Q: The target is a bacterial Hpt domain-containing protein: MNDQPIFDKAGALERVEDDTELFFELIEMFFEDYDEQVTSIQSAISSSAAKELEETAHSIKSALGNIGAMKAYSLAYELEKLGREGSPNEGADLLGQLKESISLFQEEVESFRSSL

The starting nanobody, numbered sequentially, is: QVQLQESGGGTVQPGGSLKLSCSAAPELAYDINRMGWFRQAPGQEREFVAGILVYFRKTYYADSVKGRFTISRDNAMNAVYLQMNSVKAEDTAVYYCAAGVDIFGIRPEDSYDYWGQGTQVTVSS

Every structure and every verdict on binding here is computed, not measured.

The first variant is F56W/K58A. In the binder's CDR2, F56 packs against target L26, M29, A63, N66 and I67, and K58 against L22. Is this harmful or helpful?

A: Harmful, the predictions say, so the starting design stays as parent. No reliable pose emerges. Tryptophan may overfill a mostly hydrophobic patch, or alanine may be too short to reach target L22.

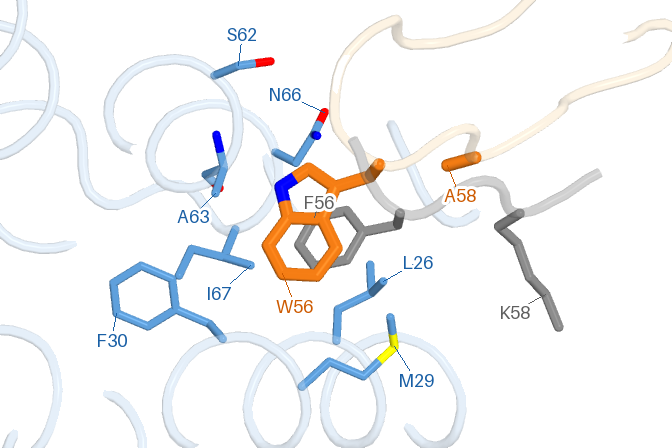
F56W/K58A near target L26, M29, A63 and I67, with old side chains gray, new ones orange and target residues blue. The close-ups each come from a single predicted structure, whose polar contacts are dashed; the description keeps to bonds found in a majority of the models.

Q: Binder N33, in CDR1, hydrogen-bonds to target S62. In CDR3, D102 has no steady contact and F104 grazes target R15. Does N33Q/D102S/F104K undermine what the parent does well?

A: No, it builds on it in the predictions and becomes the parent. Q33 hydrogen-bonds to target N66 instead, while S102 and K104 touch little. Glutamine's reach may help, as may added positive charge facing an acidic target.

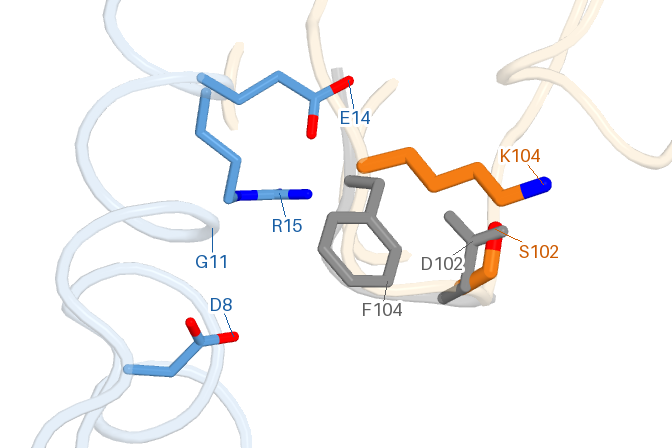
F104K/D102S near target E14 and R15.

Q: Binder Y55 hydrogen-bonds to target Q37 and rests on S59, S62 and A63. G105 brushes target E14 and R15, and I106 brushes R15 and E17. How does Y55L/G105N/I106V change binding?

A: It sharply erodes predicted binding and is dropped. The model cannot place it confidently. Leucine lacks tyrosine's ring and hydroxyl, though the CDR3 substitutions could also be responsible.

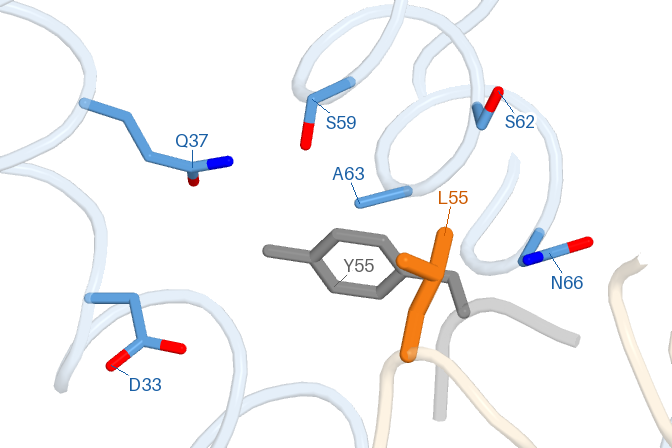
Y55L near target Q37, S59, S62 and A63.

Q: R34Q/Y55W/R107T changes that tyrosine, along with binder R34, which skims target R15, and R107, which salt-bridges target E17. Harmful or helpful?

A: Harmful, apparently: predicted binding falls and the parent stays. With no dependable pose, the cost of losing two positive charges cannot be separated from that of a bulkier ring.

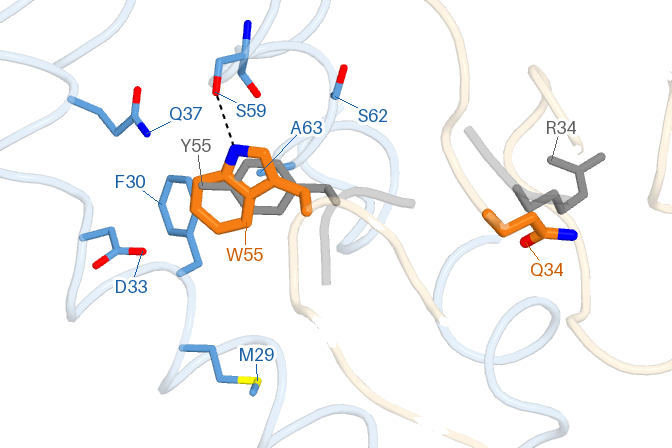
Y55W/R34Q near target Q37, S59, S62 and A63.

Q: Binder I103 lies against target G65, and K104 only grazes R15. Does I103M/K104Y undermine the parent?

A: Yes, it is predicted to, and is set aside. Its placement is uncertain. Flexible methionine may fit less snugly than isoleucine, or the lysine's charge may be missed.

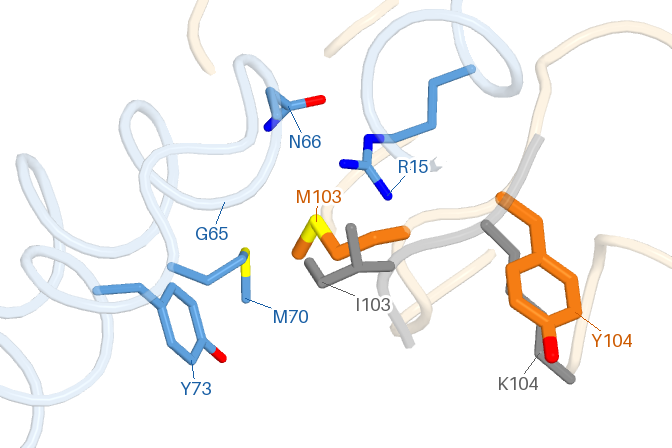
I103M/K104Y near target R15, G65 and N66.

Q: Neither binder R57, in CDR2, nor V101, in CDR3, steadily touches the target. What does R57G/V101T do to binding?

A: It greatly boosts predicted binding and becomes the parent. G57 only brushes target M29 and T101 makes no steady contact, but the pose shifts. Binder K58 gains target E25, and K104 salt-bridges E14, while Y55 leaves A63 and F56 leaves M29. Glycine may let CDR2 settle differently, though T101 could contribute.

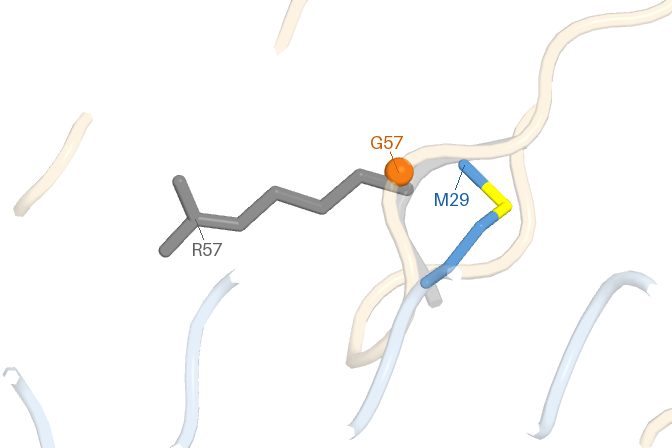
R57G near target M29, with the old binder laid onto the new pose.

Q: Binder Y55 now hydrogen-bonds to target H58 and packs against H58, S59 and S62. F56 covers target L26, A63, N66 and I67. Is Y55L/F56Y harmful or helpful?

A: Very harmful in the model, so the parent stands. No credible pose is found. Leucine cannot make that hydrogen bond, and Y56 would bring a hydroxyl to a largely nonpolar patch.

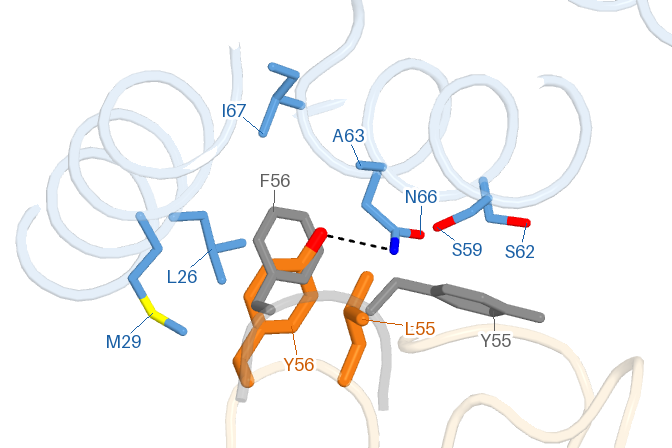
F56Y/Y55L near target L26, S59, S62, A63 and I67.

Q: Y55N/G57F/G105R replaces the same tyrosine and two binder glycines, which lightly touch target M29 and E17 respectively. Does it undermine the parent?

A: Yes, severely by prediction, and it is discarded. The pose is unresolved. Asparagine offers less packing surface, and large side chains in place of glycines may distort the loops.

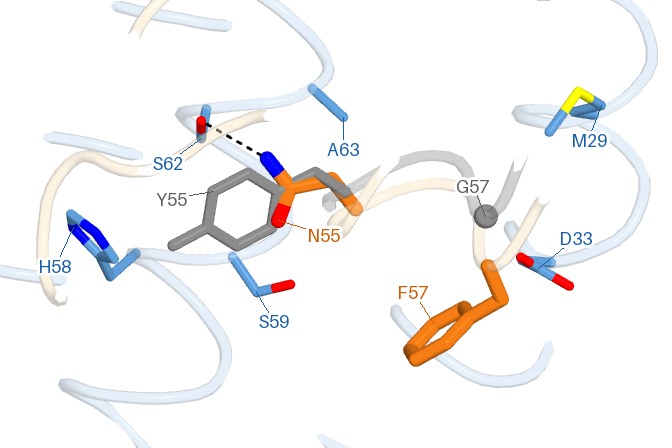
Y55N/G57F near target M29, H58, S59 and S62.

Q: How does Y55R/G105P change binding, given binder Y55 on target H58, S59 and S62, and G105 beside E17?

A: It heavily erodes computed binding, and the parent stays. Again there is no trustworthy pose. Arginine may be a poor stand-in for an aromatic ring, and proline may constrain CDR3.

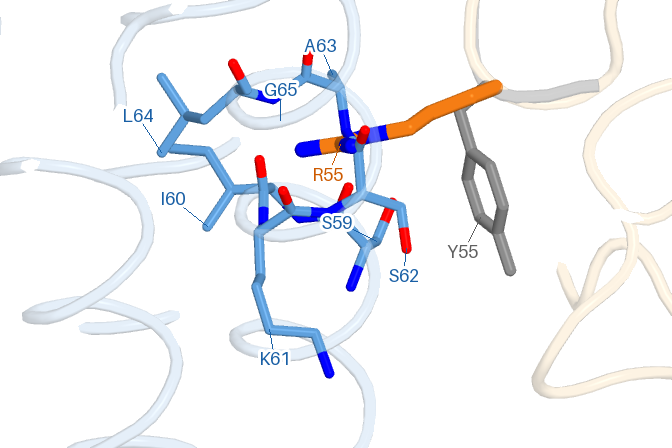
Y55R near target S59, S62 and A63, with the variant laid onto the parent's pose.

Q: Binder Y30, in CDR1, leans on target H58, and Y60, in CDR2, skims L22. Is Y30F/Y60Q harmful or helpful?

A: Predicted to be very harmful, so it is dropped. F30 keeps target H58 and adds a backbone hydrogen bond to it, while Q60 grazes V16 and L22. Binder Y55 and F56 regain earlier contacts, but the hydrogen bonds from Q33 to target N66 and Y55 to H58 disappear, which may matter more.

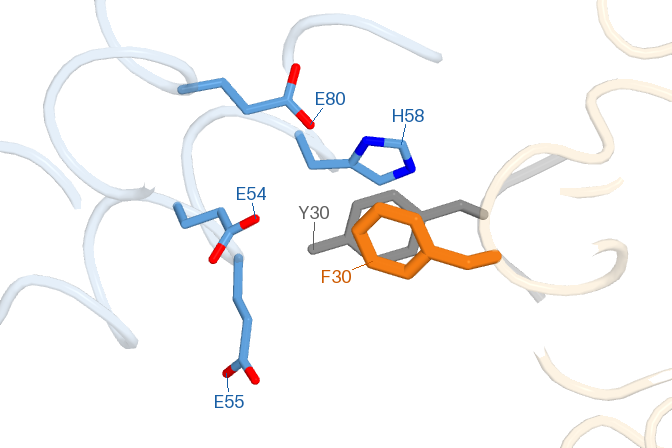
Y30F near target E54, H58 and E80.

Q: Does Y30H/G57A, changing the binder's ring on target H58 and its glycine beside M29, undermine the parent?

A: Yes, it is expected to bind far more weakly and is not kept. H30 holds target H58, and A57 has no steady contact. The pose shifts, adding some contacts but losing those same two hydrogen bonds and binder K58's packing on target E25. Even a methyl at 57 may disturb the loop, though H30 could share the blame.

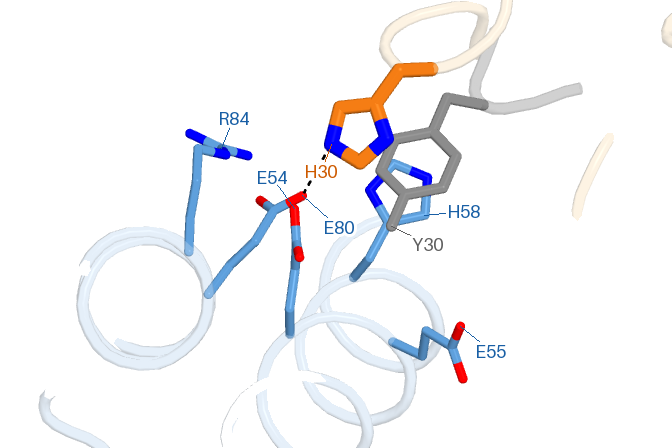
Y30H near target E54, H58 and E80.

Q: Binder L28, in CDR1, and V54, in CDR2, have no steady target contact. How does L28I/V54L affect binding?

A: It boosts predicted binding and becomes the parent. Neither new residue contacts the target steadily, but binder Y55 regains target A63. Weaker variants regain that too, so the contacts do not explain the improvement.

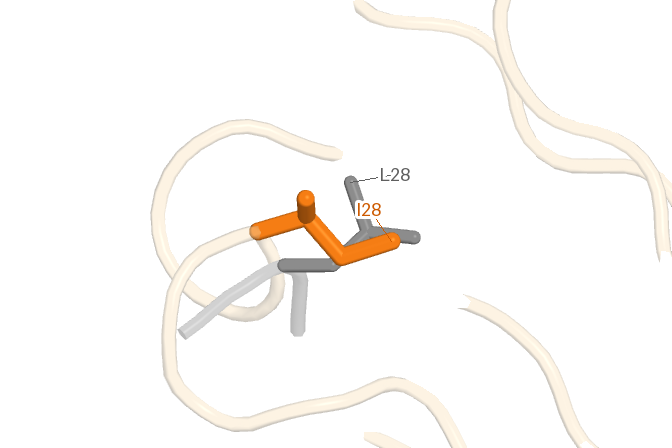
L28I, with no target residue close enough to be drawn.

Q: Binder Y30 sits on target H58, and F56 on L26, A63, N66 and I67. Is Y30R/F56N harmful or helpful?

A: Very harmful, the model suggests, and the parent remains. No convincing pose forms. Two aromatic contacts go at once, and small, polar asparagine seems ill suited to leucine and isoleucine neighbors.

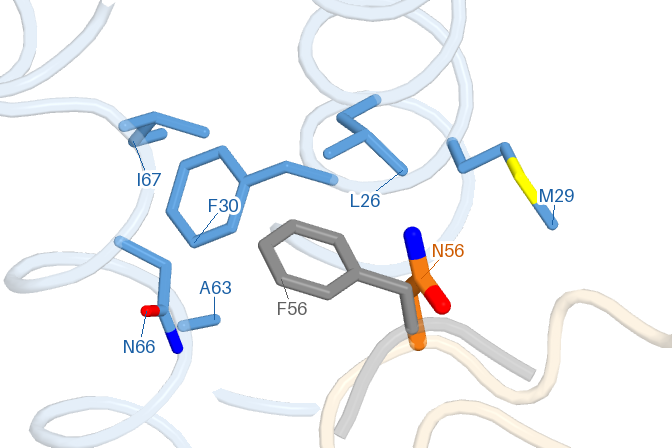
F56N near target L26, A63 and I67, with the variant laid onto the parent's pose.

Q: F56N/G57K changes that phenylalanine and the binder glycine skimming target M29. Does it undermine the parent?

A: Yes, predicted binding drops steeply and it is discarded. It cannot be placed reliably. Lost hydrophobic packing and lost backbone freedom are both plausible causes.

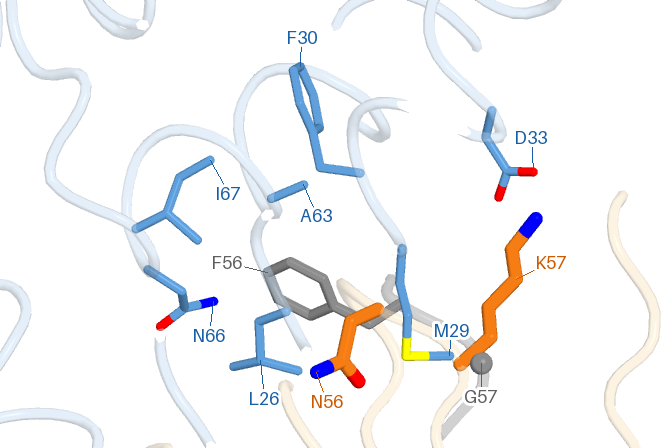
F56N/G57K near target L26, M29 and I67, with the variant laid onto the parent's pose.

Q: Binder I103 now packs against target R15 and N66, and Y30 against H58. What does Y30H/I103Y do to binding?

A: It greatly erodes modelled binding, so the parent stays. H30 hydrogen-bonds to target H58 and E80, and Y103 spreads over R15, G65, N66 and Y73. Yet the pose shifts, and binder Q33 loses target N66 while Y55 loses H58. The new contacts seem to come at the expense of better ones.

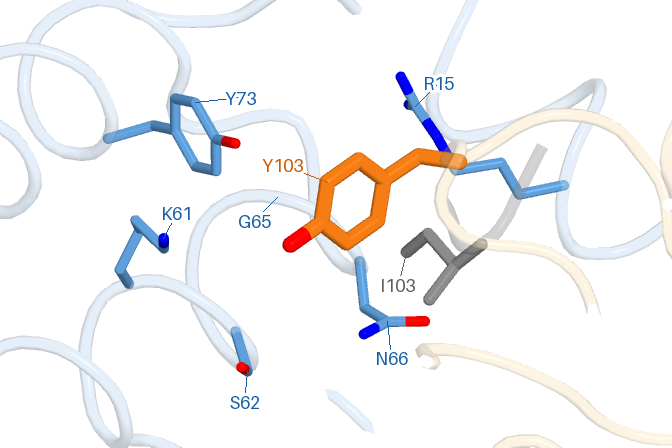
I103Y near target R15, G65, N66 and Y73, with the old binder laid onto the new pose.

Q: Binder G57 and G105 just brush target M29 and E17. Is G57S/G105D harmful or helpful?

A: Very harmful by prediction, and it is dropped. S57 still grazes target M29 and D105 has no steady contact, which explains little. The loops may need glycine's flexibility, or the acidic target may repel aspartate.

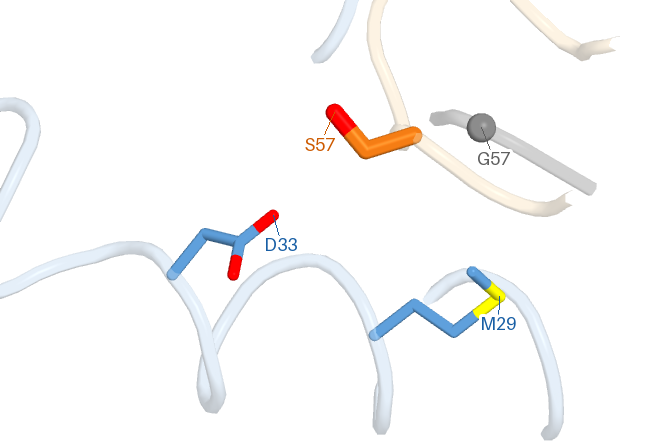
G57S near target M29 and D33.

Q: Binder Y30 rests on target H58, Q33 hydrogen-bonds to N66, and G57 skims M29. Does Y30R/Q33N/G57R undermine the parent?

A: Yes, drastically in the model, and the parent is kept. The pose is left uncertain. Two substitutions reverse parts of earlier gains and the third removes a ring, so any could be responsible.

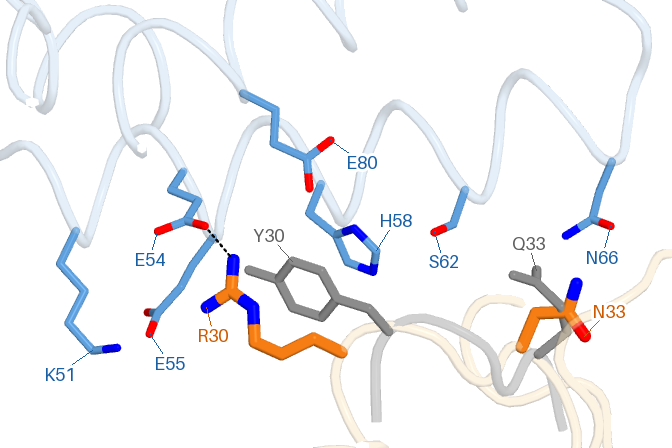
Y30R/Q33N near target H58, S62 and N66.

Q: Binder Y55 hydrogen-bonds to target H58 and covers H58, S59, S62 and A63, beside F56 on L26, A63, N66 and I67. How does Y55H/F56Y change binding?

A: It strongly erodes predicted binding and is not kept. H55 hydrogen-bonds to target S59 and leaves H58. Y56 bonds to the target's A63 backbone and gains M29 and F30, but leaves N66 and I67. Binder K58 loses target L22 and E25. Despite some gains elsewhere, staying aromatic appears insufficient.

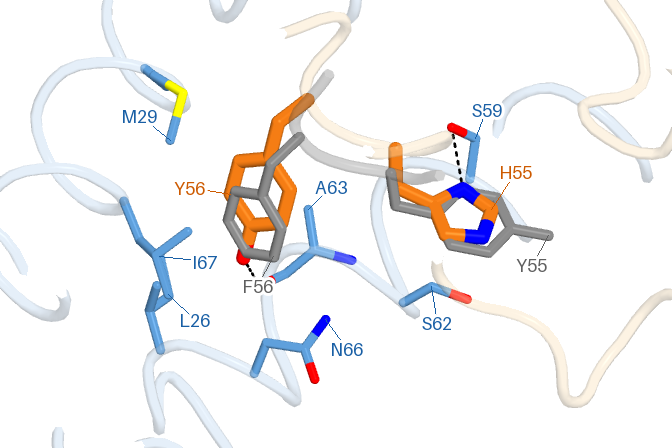
F56Y/Y55H near target L26, M29, S59, A63 and I67.

Q: Which design is best overall?

A: The one carrying L28I/N33Q/V54L/R57G/V101T/D102S/F104K, with a confidently modelled interface and far better predicted binding than the start: QVQLQESGGGTVQPGGSLKLSCSAAPEIAYDIQRMGWFRQAPGQEREFVAGILLYFGKTYYADSVKGRFTISRDNAMNAVYLQMNSVKAEDTAVYYCAAGTSIKGIRPEDSYDYWGQGTQVTVSS

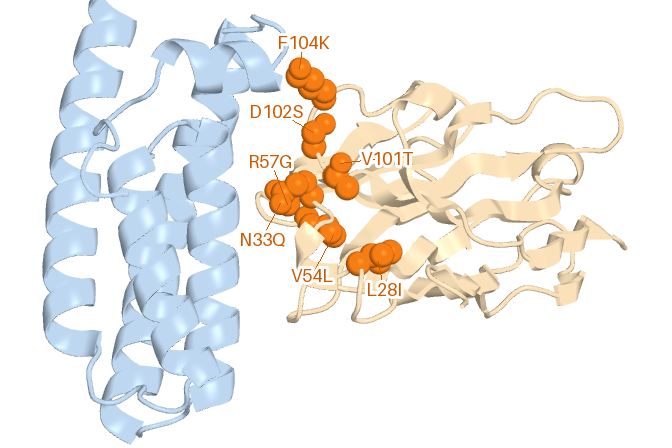
The final complex, with the target pale blue, the binder pale orange and side chains that differ from the start as orange spheres.

Q: What does this target want from a binder?

A: The predictions favor three aromatics: binder Y30 on target H58, Y55 hydrogen-bonding to H58 and covering S59 to A63, and nonpolar F56 on L26, A63, N66 and I67. Around them, binder Q33 hydrogen-bonds to target N66, K58 salt-bridges E25 and packs against L22 and M29, hydrophobic I103 meets R15 and N66, and K104 lies against R15 and E17.

They disfavor replacing those aromatics, even with similar rings, putting side chains on binder G57 or G105, and adding contacts at the cost of the Q33 and Y55 hydrogen bonds. Since every variant combines substitutions, each single-position preference remains an inference.